# Side-chain swaps in a minibinder against ribosomal RNA small subunit methyltransferase D

The target is ribosomal RNA small subunit methyltransferase D.

Target sequence: MKKPARNPSRAVANGPGQVRVIGGRWRGSKLPVVDSAGLRPTPDRVRETLFNWLAPVIDGAMVLDLFAGSGALGLEALSRGAASAVLVERDPVLAASLLATTQRLQGGHAARVVQADAMHWLPTQPRASFDIAFVDPPFATGLLEPALAGVLPLMRDGAWLHVEGPVDEPVTLPGTWSLHREGRTREVRHALYRHRPVLTAGDGTRAGVDTLPIDPARPDVPDLERFAQ

Starting binder sequence: MSRDQLGRELVRQFKKQIFNYAEDNKEKTLEEIKKEVRKRAKEFKKYLKKKYGYTDKEIKKKLKPSWLKHFFNMVEDAKNQ

The predicted pose of the binder on its target:
Amino acid sequence: MKKPARNPSRAVANGPGQVRVIGGRWRGSKLPVVDSAGLRPTPDRVRETLFNWLAPVIDGAMVLDLFAGSGALGLEALSRGAASAVLVERDPVLAASLLATTQRLQGGHAARVVQADAMHWLPTQPRASFDIAFVDPPFATGLLEPALAGVLPLMRDGAWLHVEGPVDEPVTLPGTWSLHREGRTREVRHALYRHRPVLTAGDGTRAGVDTLPIDPARPDVPDLERFAQ
Amino acid sequence: MSRDQLGRELVRQFKKQIFNYAEDNKEKTLEEIKKEVRKRAKEFKKYLKKKYGYTDKEIKKKLKPSWLKHFFNMVEDAKNQ
Repeated sequence: MKKPARNPSRAVANGPGQVRVIGGRWRGSKLPVVDSAGLRPTPDRVRETLFNWLAPVIDGAMVLDLFAGSGALGLEALSRGAASAVLVERDPVLAASLLATTQRLQGGHAARVVQADAMHWLPTQPRASFDIAFVDPPFATGLLEPALAGVLPLMRDGAWLHVEGPVDEPVTLPGTWSLHREGRTREVRHALYRHRPVLTAGDGTRAGVDTLPIDPARPDVPDLERFAQ
Repeated sequence: MSRDQLGRELVRQFKKQIFNYAEDNKEKTLEEIKKEVRKRAKEFKKYLKKKYGYTDKEIKKKLKPSWLKHFFNMVEDAKNQ
């Protein structure tokens, strides 16, 4: 099922055909909005609230905007201090518009525009690559669940997942993902989840969150469980 | 991994542990959480300097002073829900 059309006033949220970066280094910059069926800009208020929630984790983050559209979420993340953002967009017109936008913004090379079908792109990516992901697929039958399934392996321990979907479509995530914040408009639910791996060793027992992760490139990485040590 | 990448990863792991601390200690007051987190941040910075030789400038670049403010705002908002 397609996402419901917004009420008549949606075309004028920031003026017709416009979305603006709300905060950070690109505050006030216009992001082109291509008027096509199925595109629905996230209202400014919702986007502002989301980035207030992400404020303690956005700086230096590796970001994925899986259904980028105008790039409002991924570019806002970069504007507020994310280290990089991958903007996945299937539509060649939208992808070209995104690329032009990244070229216009000072420092926009931190965004990488990928013209691809998200469902074909996700399986090709390395595990544990992203700190923050935005998952906002078209409101279509069944698409949200497989997009989430494809994204989860790409998320690092302690990562954050933003999900936007219809209020009547439930989101089920593994128990290592907990709901941190949510809100809704009349028709759309916006939820932010945090990944916390189970503190277990082996099958079903917790592997320590306080155990220092071993970086294969640095075998002498210290034991962060005792970071005063 | 480069020295810069190592520093980013060490800071990321520190932040992850601090978020976990807050989640595991929701019953504590905001002021109790602030006190413990400030203590751990101070100890972490000492650890980075002693074990890896990071300078104060390098640490500030990766763990900005404003981070504590943002983190505490998040904890406070959660308690006011």

All structures and binding changes here are computed predictions, not laboratory measurements.

## Design 1: glutamate 9 to glutamine

Glu9, in the binder's first helix, forms a salt bridge with target Arg156. Benchmarked against the parent (the best design so far, here the starting binder), the glutamine variant ranks far lower for predicted binding.

Gln9 only grazes target Pro219. The binder shifts, and its Arg12 loses contact with target Arg156 and the Asp157 backbone. Glutamine has nearly the shape of glutamate, so the missing charge is the likely cause.

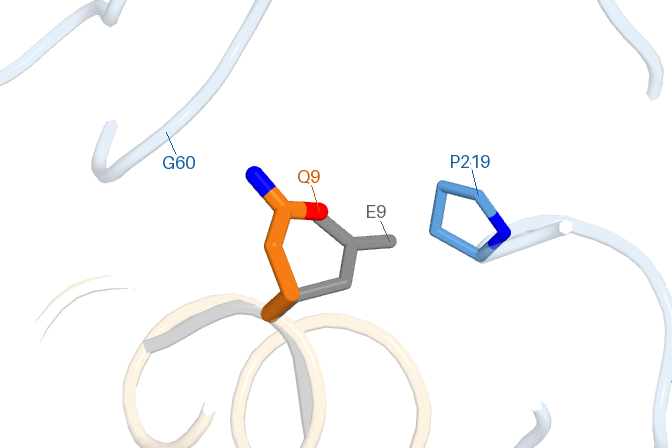
Glutamate 9 to glutamine near target Gly60 and Pro219, with the old binder laid onto the new pose, the old side chain gray, the new one orange and target residues blue. Throughout, dashed lines are the polar contacts of just the one model drawn; the text counts only contacts that most of the models share.

## Design 2: leucine 10 to arginine, aspartate 24 to glutamate

Binder Leu10 rests against target Pro222, while binder Asp24 pairs with target Arg196. Placed in the parent, these swaps shift predicted binding unfavorably.

Glu24 keeps the salt bridge, but Arg10 merely brushes target Val221. A charge may suit this nonpolar spot poorly, or the longer acid may fit less well; the effects cannot be separated.

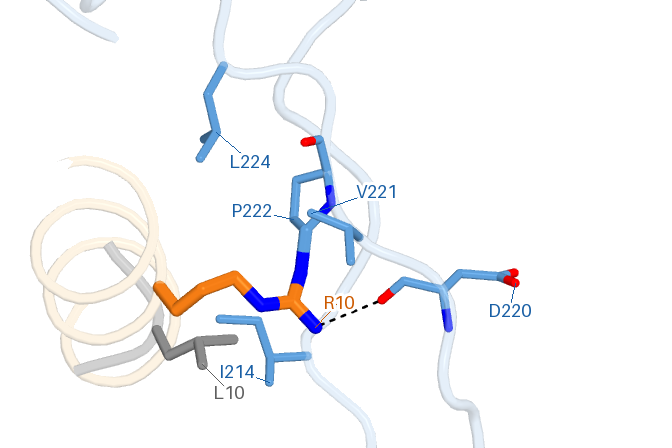
Leucine 10 to arginine, with target Asp220, Val221 and Pro222 among the residues drawn.

## Design 3: aspartate 24 to tryptophan, aspartate 77 to glycine

Binder Asp24 bridges to target Arg196, and Asp77, in the binder's fourth helix, scarcely reaches target Arg181. If both swaps are made, the binder is predicted to bind far worse.

Trp24 lies against target Arg206 and Asp210, and binder Asn20 loses its hydrogen bond to target Arg196. Releasing that arginine probably hurts, and glycine may also loosen the fourth helix.

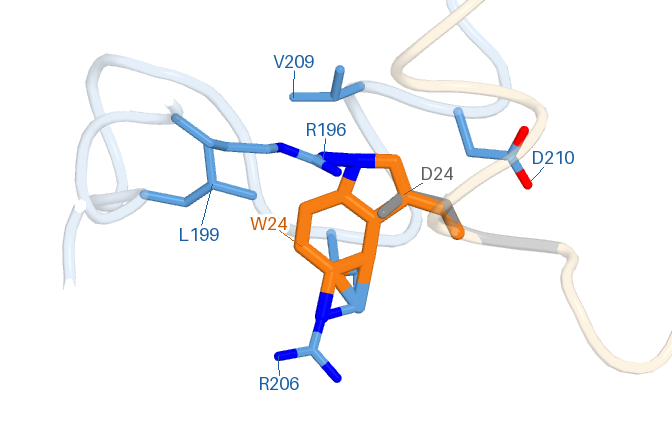
Aspartate 24 to tryptophan near target Arg196, Arg206 and Asp210, with the old binder laid onto the new pose.

## Design 4: leucine 10 to methionine

Binder Leu10, which contacts target Pro222, now changes alone. With the parent as reference, predicted affinity is roughly maintained, and the parent stays.

Met10 makes no lasting contact with the target, which suggests that the packing against Pro222 contributes little.

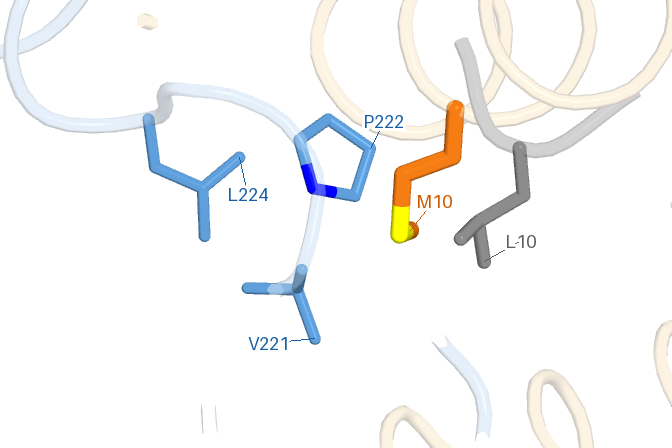
Leucine 10 to methionine beside target Val221, Pro222 and Leu224.

## Design 5: glutamine 13 to serine, phenylalanine 19 to alanine

Binder Gln13 lies against target Pro213, and binder Phe19 nestles among target Pro56, Val57, Trp160 and Arg194. Shortening both side chains is expected to lower affinity sharply.

The variant cannot be placed reliably on the target, so its contacts are unknown. Removing an aromatic ring from a largely hydrophobic patch is a plausible cause, though the serine may contribute.

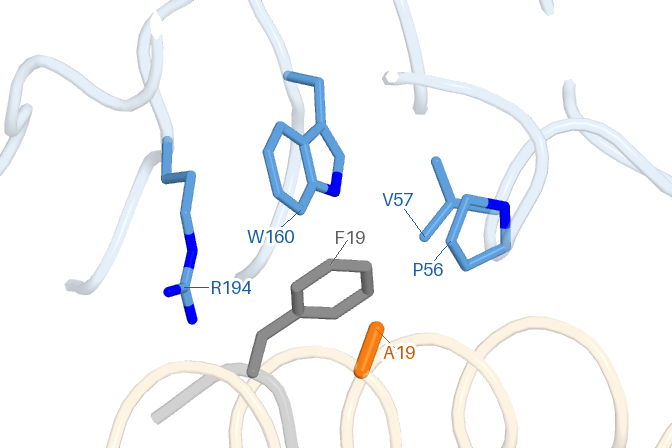
Phenylalanine 19 to alanine, with target Pro56, Val57, Trp160 and Arg194.

## Design 6: glutamate 9 to methionine

A nonpolar side chain replaces binder Glu9, the partner of target Arg156. Against the parent, this variant ranks far lower for predicted binding.

Met9 settles against target Leu224. Binder Arg12 again loses its hold on target Arg156 and Asp157, and binder Lys64 loses its salt bridge to target Asp59. Hydrophobic contact apparently cannot replace a charge pair that helps position the binder.

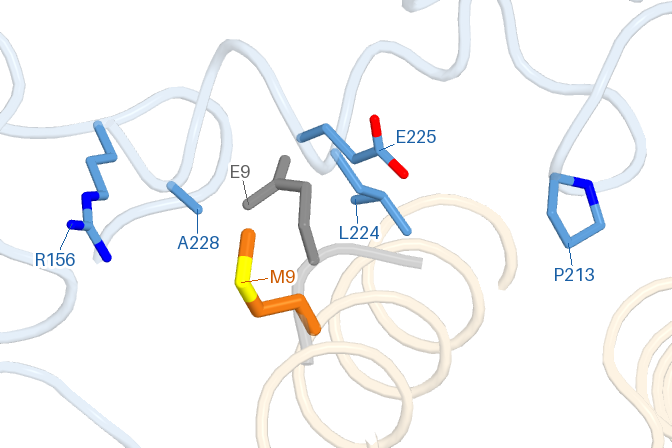
Glutamate 9 to methionine, with target residues including Arg156 and Leu224.

## Design 7: alanine 78 to glutamate

Ala78, in the binder's fourth helix, makes only glancing contact with target Arg181. Glutamate, when placed here in the parent, shifts predicted binding favorably, and this design becomes the new parent.

Glu78 forms a salt bridge with that arginine. The longer, acidic side chain probably takes advantage of a positive charge that alanine cannot use.

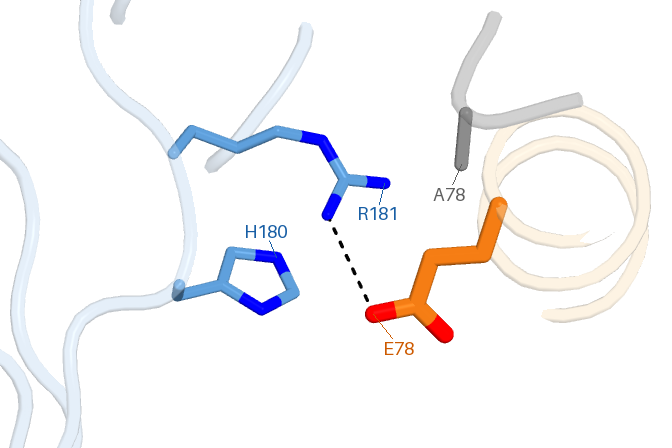
Alanine 78 to glutamate beside target His180 and Arg181.

## Design 8: asparagine 20 to glutamine

Binder Asn20 hydrogen-bonds to target Arg194 and Arg196 and lies against the latter. If it becomes glutamine, the binder is predicted to bind worse.

Gln20 contacts target Leu199 instead. Binder Glu23 gains packing against target Arg196, but binder Asp24 loses its salt bridge there. The extra methylene seems to carry the amide out of register with the arginines.

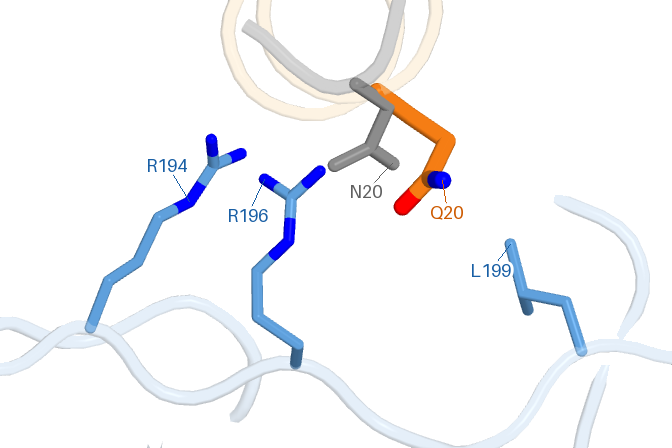
Asparagine 20 to glutamine, with target Arg194, Arg196 and Leu199.

## Design 9: glutamate 23 to glutamine

Binder Glu23 forms salt bridges with target Arg194 and Arg196. Following the swap to glutamine, predicted affinity decreases relative to the parent.

Gln23 still reaches the same arginines through hydrogen bonds. Because the partners are unchanged, the loss most likely reflects the missing negative charge.

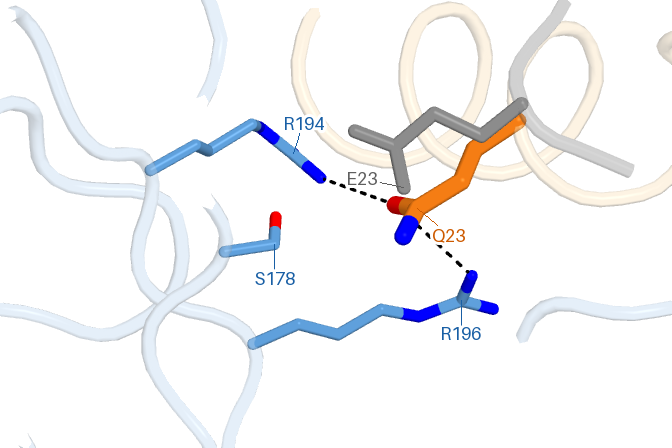
Glutamate 23 to glutamine, with target Ser178, Arg194 and Arg196.

## Design 10: glutamate 23 to lysine

This swap reverses the binder's charge opposite target Arg194 and Arg196. It is expected to lower affinity greatly.

No dependable binding arrangement emerges. Repulsion between lysine and the arginines is a reasonable inference, fitting the order at this position: acid first, neutral amide next, base last.

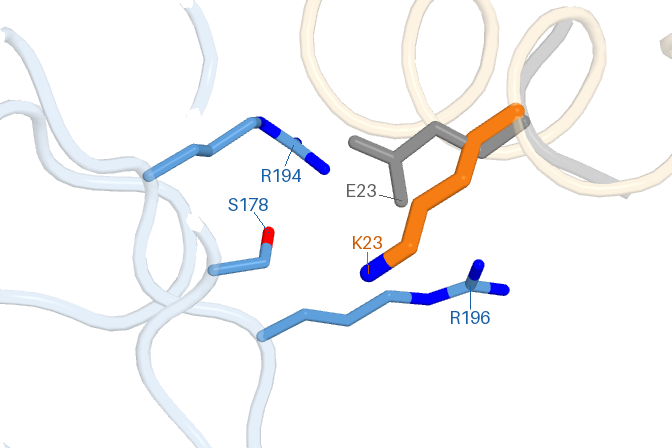
Glutamate 23 to lysine near target Ser178, Arg194 and Arg196, with the variant laid onto the earlier design's pose.

## Design 11: histidine 70 to aspartate

His70, in the binder's fourth helix, sits against target Ala55 and Pro56. Benchmarked against the parent, the aspartate variant ranks about equally for predicted binding and is not carried forward.

Asp70 touches the same residues, so this contact appears not to need the histidine ring.

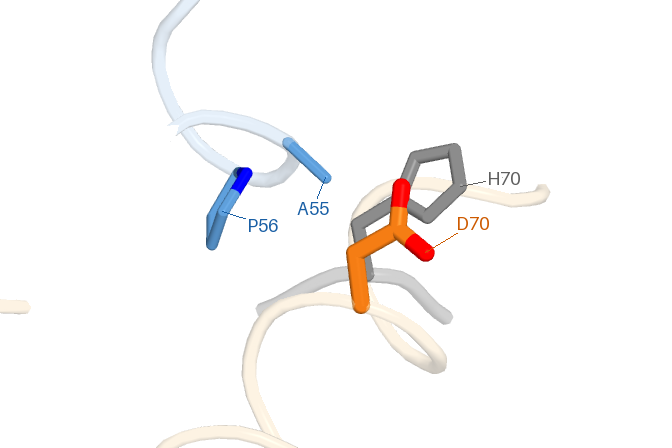
Histidine 70 to aspartate beside target Ala55 and Pro56.

## Design 12: leucine 6 to glutamine

Leu6, early in the binder's first helix, has no persistent target contact. Placing glutamine here leaves predicted binding about where it was, and the parent is retained.

Gln6 meets target Pro216, and binder Tyr47 gains a hydrogen bond to the backbone of target Ile214. Contacts with this target loop may be worth little, perhaps because it is mobile.

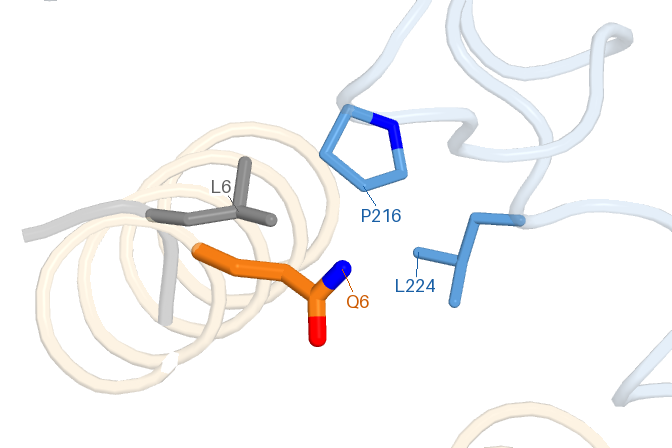
Leucine 6 to glutamine, with target Pro216 and Leu224.

## Design 13: phenylalanine 14 to isoleucine, tyrosine 21 to leucine

In the current parent, neither of these first-helix aromatics touches the target consistently. If both are replaced, the binder is predicted to bind worse.

Ile14 and Leu21 also lack stable target contacts, so the contacts do not explain the result. Altered packing within the binder is one possibility.

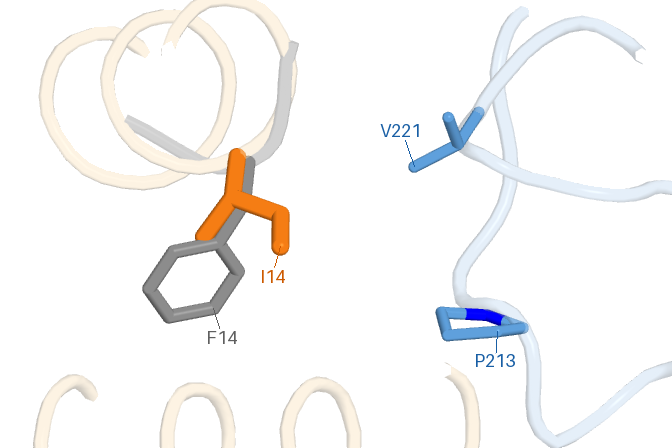
Phenylalanine 14 to isoleucine, with target Pro213 and Val221.

## Design 14: phenylalanine 71 to tyrosine, glutamate 78 to isoleucine

Binder Phe71 skims target Pro56, and binder Glu78 pairs with target Arg181. After these swaps, predicted affinity falls below the parent's.

Tyr71 remains marginal, while Ile78 leans on target His180. Binder Asp77 takes over the bridge to target Arg181, and binder Lys15 and Met74 gain contacts with target Pro56 and Trp160, respectively. These gains may not repay the loss of Glu78, or the added hydroxyl may carry its own cost.

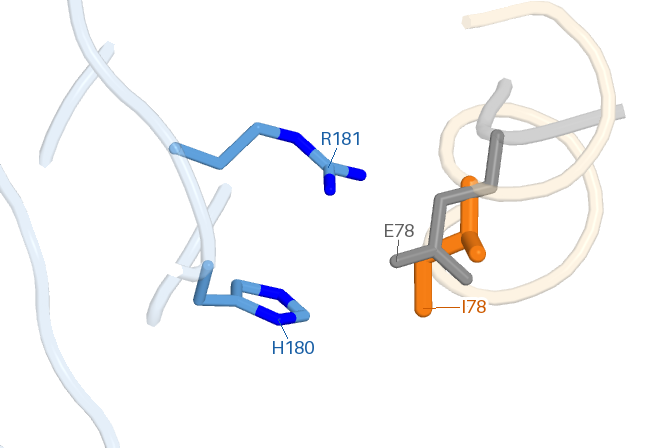
Glutamate 78 to isoleucine beside target His180 and Arg181.

## Design 15: glutamate 9 to asparagine, asparagine 20 to glutamine

Binder Glu9 pairs with target Arg156 and, in this parent, also touches target Phe227; binder Asn20 hydrogen-bonds to target Arg194 and Arg196. Together the swaps are expected to lower affinity steeply.

Asn9 finds no regular partner, and Gln20 again turns to target Leu199. Binder Lys16 and Asp24 lose their bridges to target Asp157 and Arg196, respectively. The drop exceeds that for Gln20 alone, pointing again to a need for the acid at position 9.

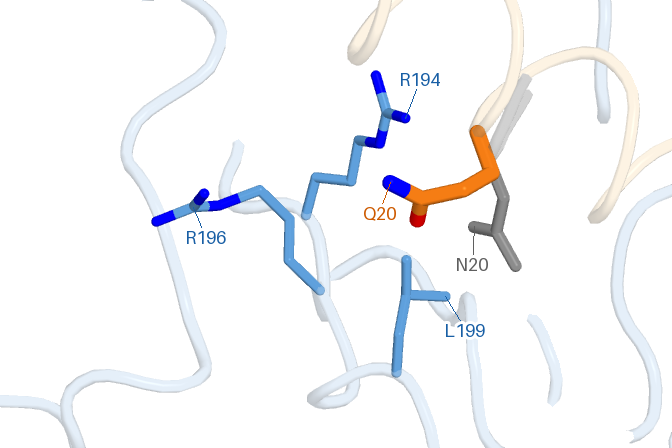
Asparagine 20 to glutamine near target Arg194, Arg196 and Leu199.

## Design 16: phenylalanine 14 to tyrosine, lysine 15 to leucine

Binder Phe14 has no settled target contact, and binder Lys15 lightly touches target Pro56 and Asp59. Compared with the parent, the double variant ranks far lower for predicted binding.

Tyr14 remains unengaged, and Leu15 just grazes target Pro56. The binder shifts, however: although its Lys16 and Gln17 gain contacts, its Trp67 loses both packing and hydrogen bonding with target Pro56, and its Asp24 approaches the like-charged target Asp210. These indirect changes may explain the loss, which cannot be assigned to either swap.

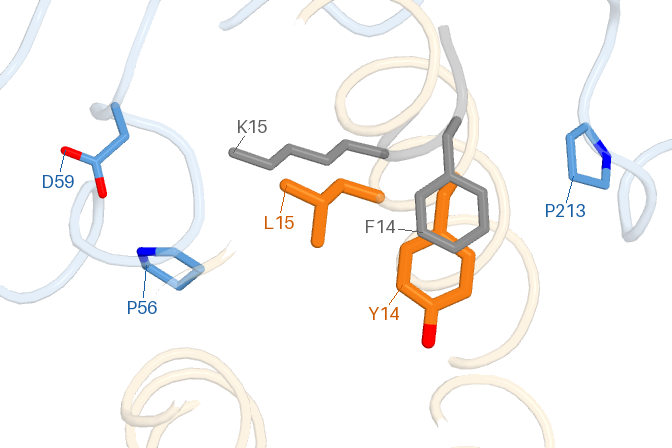
Phenylalanine 14 to tyrosine and lysine 15 to leucine, with target Pro56, Asp59 and Pro213.

## Design 17: lysine 16 to valine, methionine 74 to tyrosine

Binder Lys16 lies along target Asp157 and Gly158, forming a salt bridge with the aspartate. Binder Met74 rests on target His180 and has a backbone hydrogen bond to target Arg181. Placed in the parent, the swaps shift predicted binding favorably, and both are kept.

Val16 gives up the salt bridge but stays against target Gly158 and makes a backbone hydrogen bond to target Arg194. Tyr74 keeps its backbone bond, hydrogen-bonds to target His180 and fits against target Pro56, Trp160 and Arg181. A ring with a polar tip plausibly suits this mixed surface, although neither swap is tested alone.

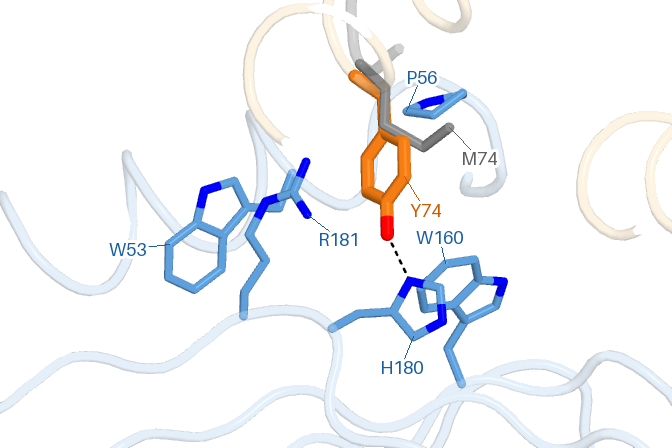
Methionine 74 to tyrosine among target Trp53, Pro56, Trp160, His180 and Arg181.

## The resulting binder

Design 17 is the best overall and ranks above the start for predicted binding. It carries lysine 16 to valine, methionine 74 to tyrosine and alanine 78 to glutamate.

Final binder sequence: MSRDQLGRELVRQFKVQIFNYAEDNKEKTLEEIKKEVRKRAKEFKKYLKKKYGYTDKEIKKKLKPSWLKHFFNYVEDEKNQ

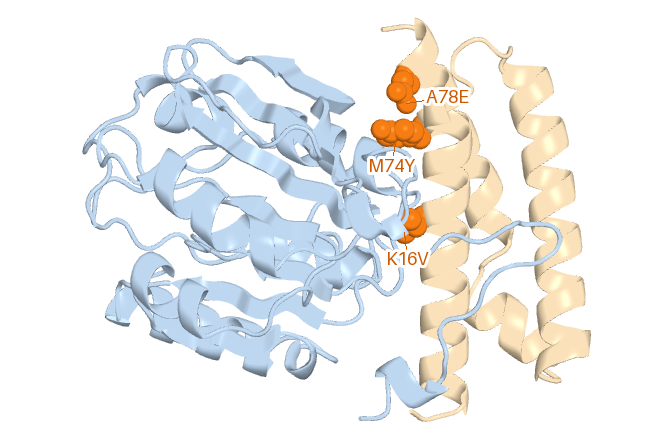
The whole final complex, with the target pale blue, the binder pale orange and side chains that differ from the start as orange spheres.

## What this target wants from a binder

The predictions favor acids facing the target's arginines: binder Glu9 for Arg156, Glu23 for Arg194 and Arg196, and probably Asp24 for Arg196. Beside them, binder position 20 prefers the short amide of asparagine. Glutamate at binder position 78 helps when introduced opposite target Arg181, although that bridge is not among the final design's modelled contacts.

They also favor aromatic side chains around target Pro56 and Trp160, supplied by binder Phe19, Trp67 and Tyr74, with the compact Val16 against target Gly158. The evidence for these comes from paired swaps and modelled contacts, so their individual shares are uncertain. Binder positions 6, 10 and 70 each tolerate a substitution without gain.

The predictions disfavor removing the charge at binder position 9, neutralizing or reversing it at 23, lengthening 20, and trimming 13 and 19 together. Both paired swaps involving binder Phe14 also lose ground, so a residue with little target contact is not necessarily free to change.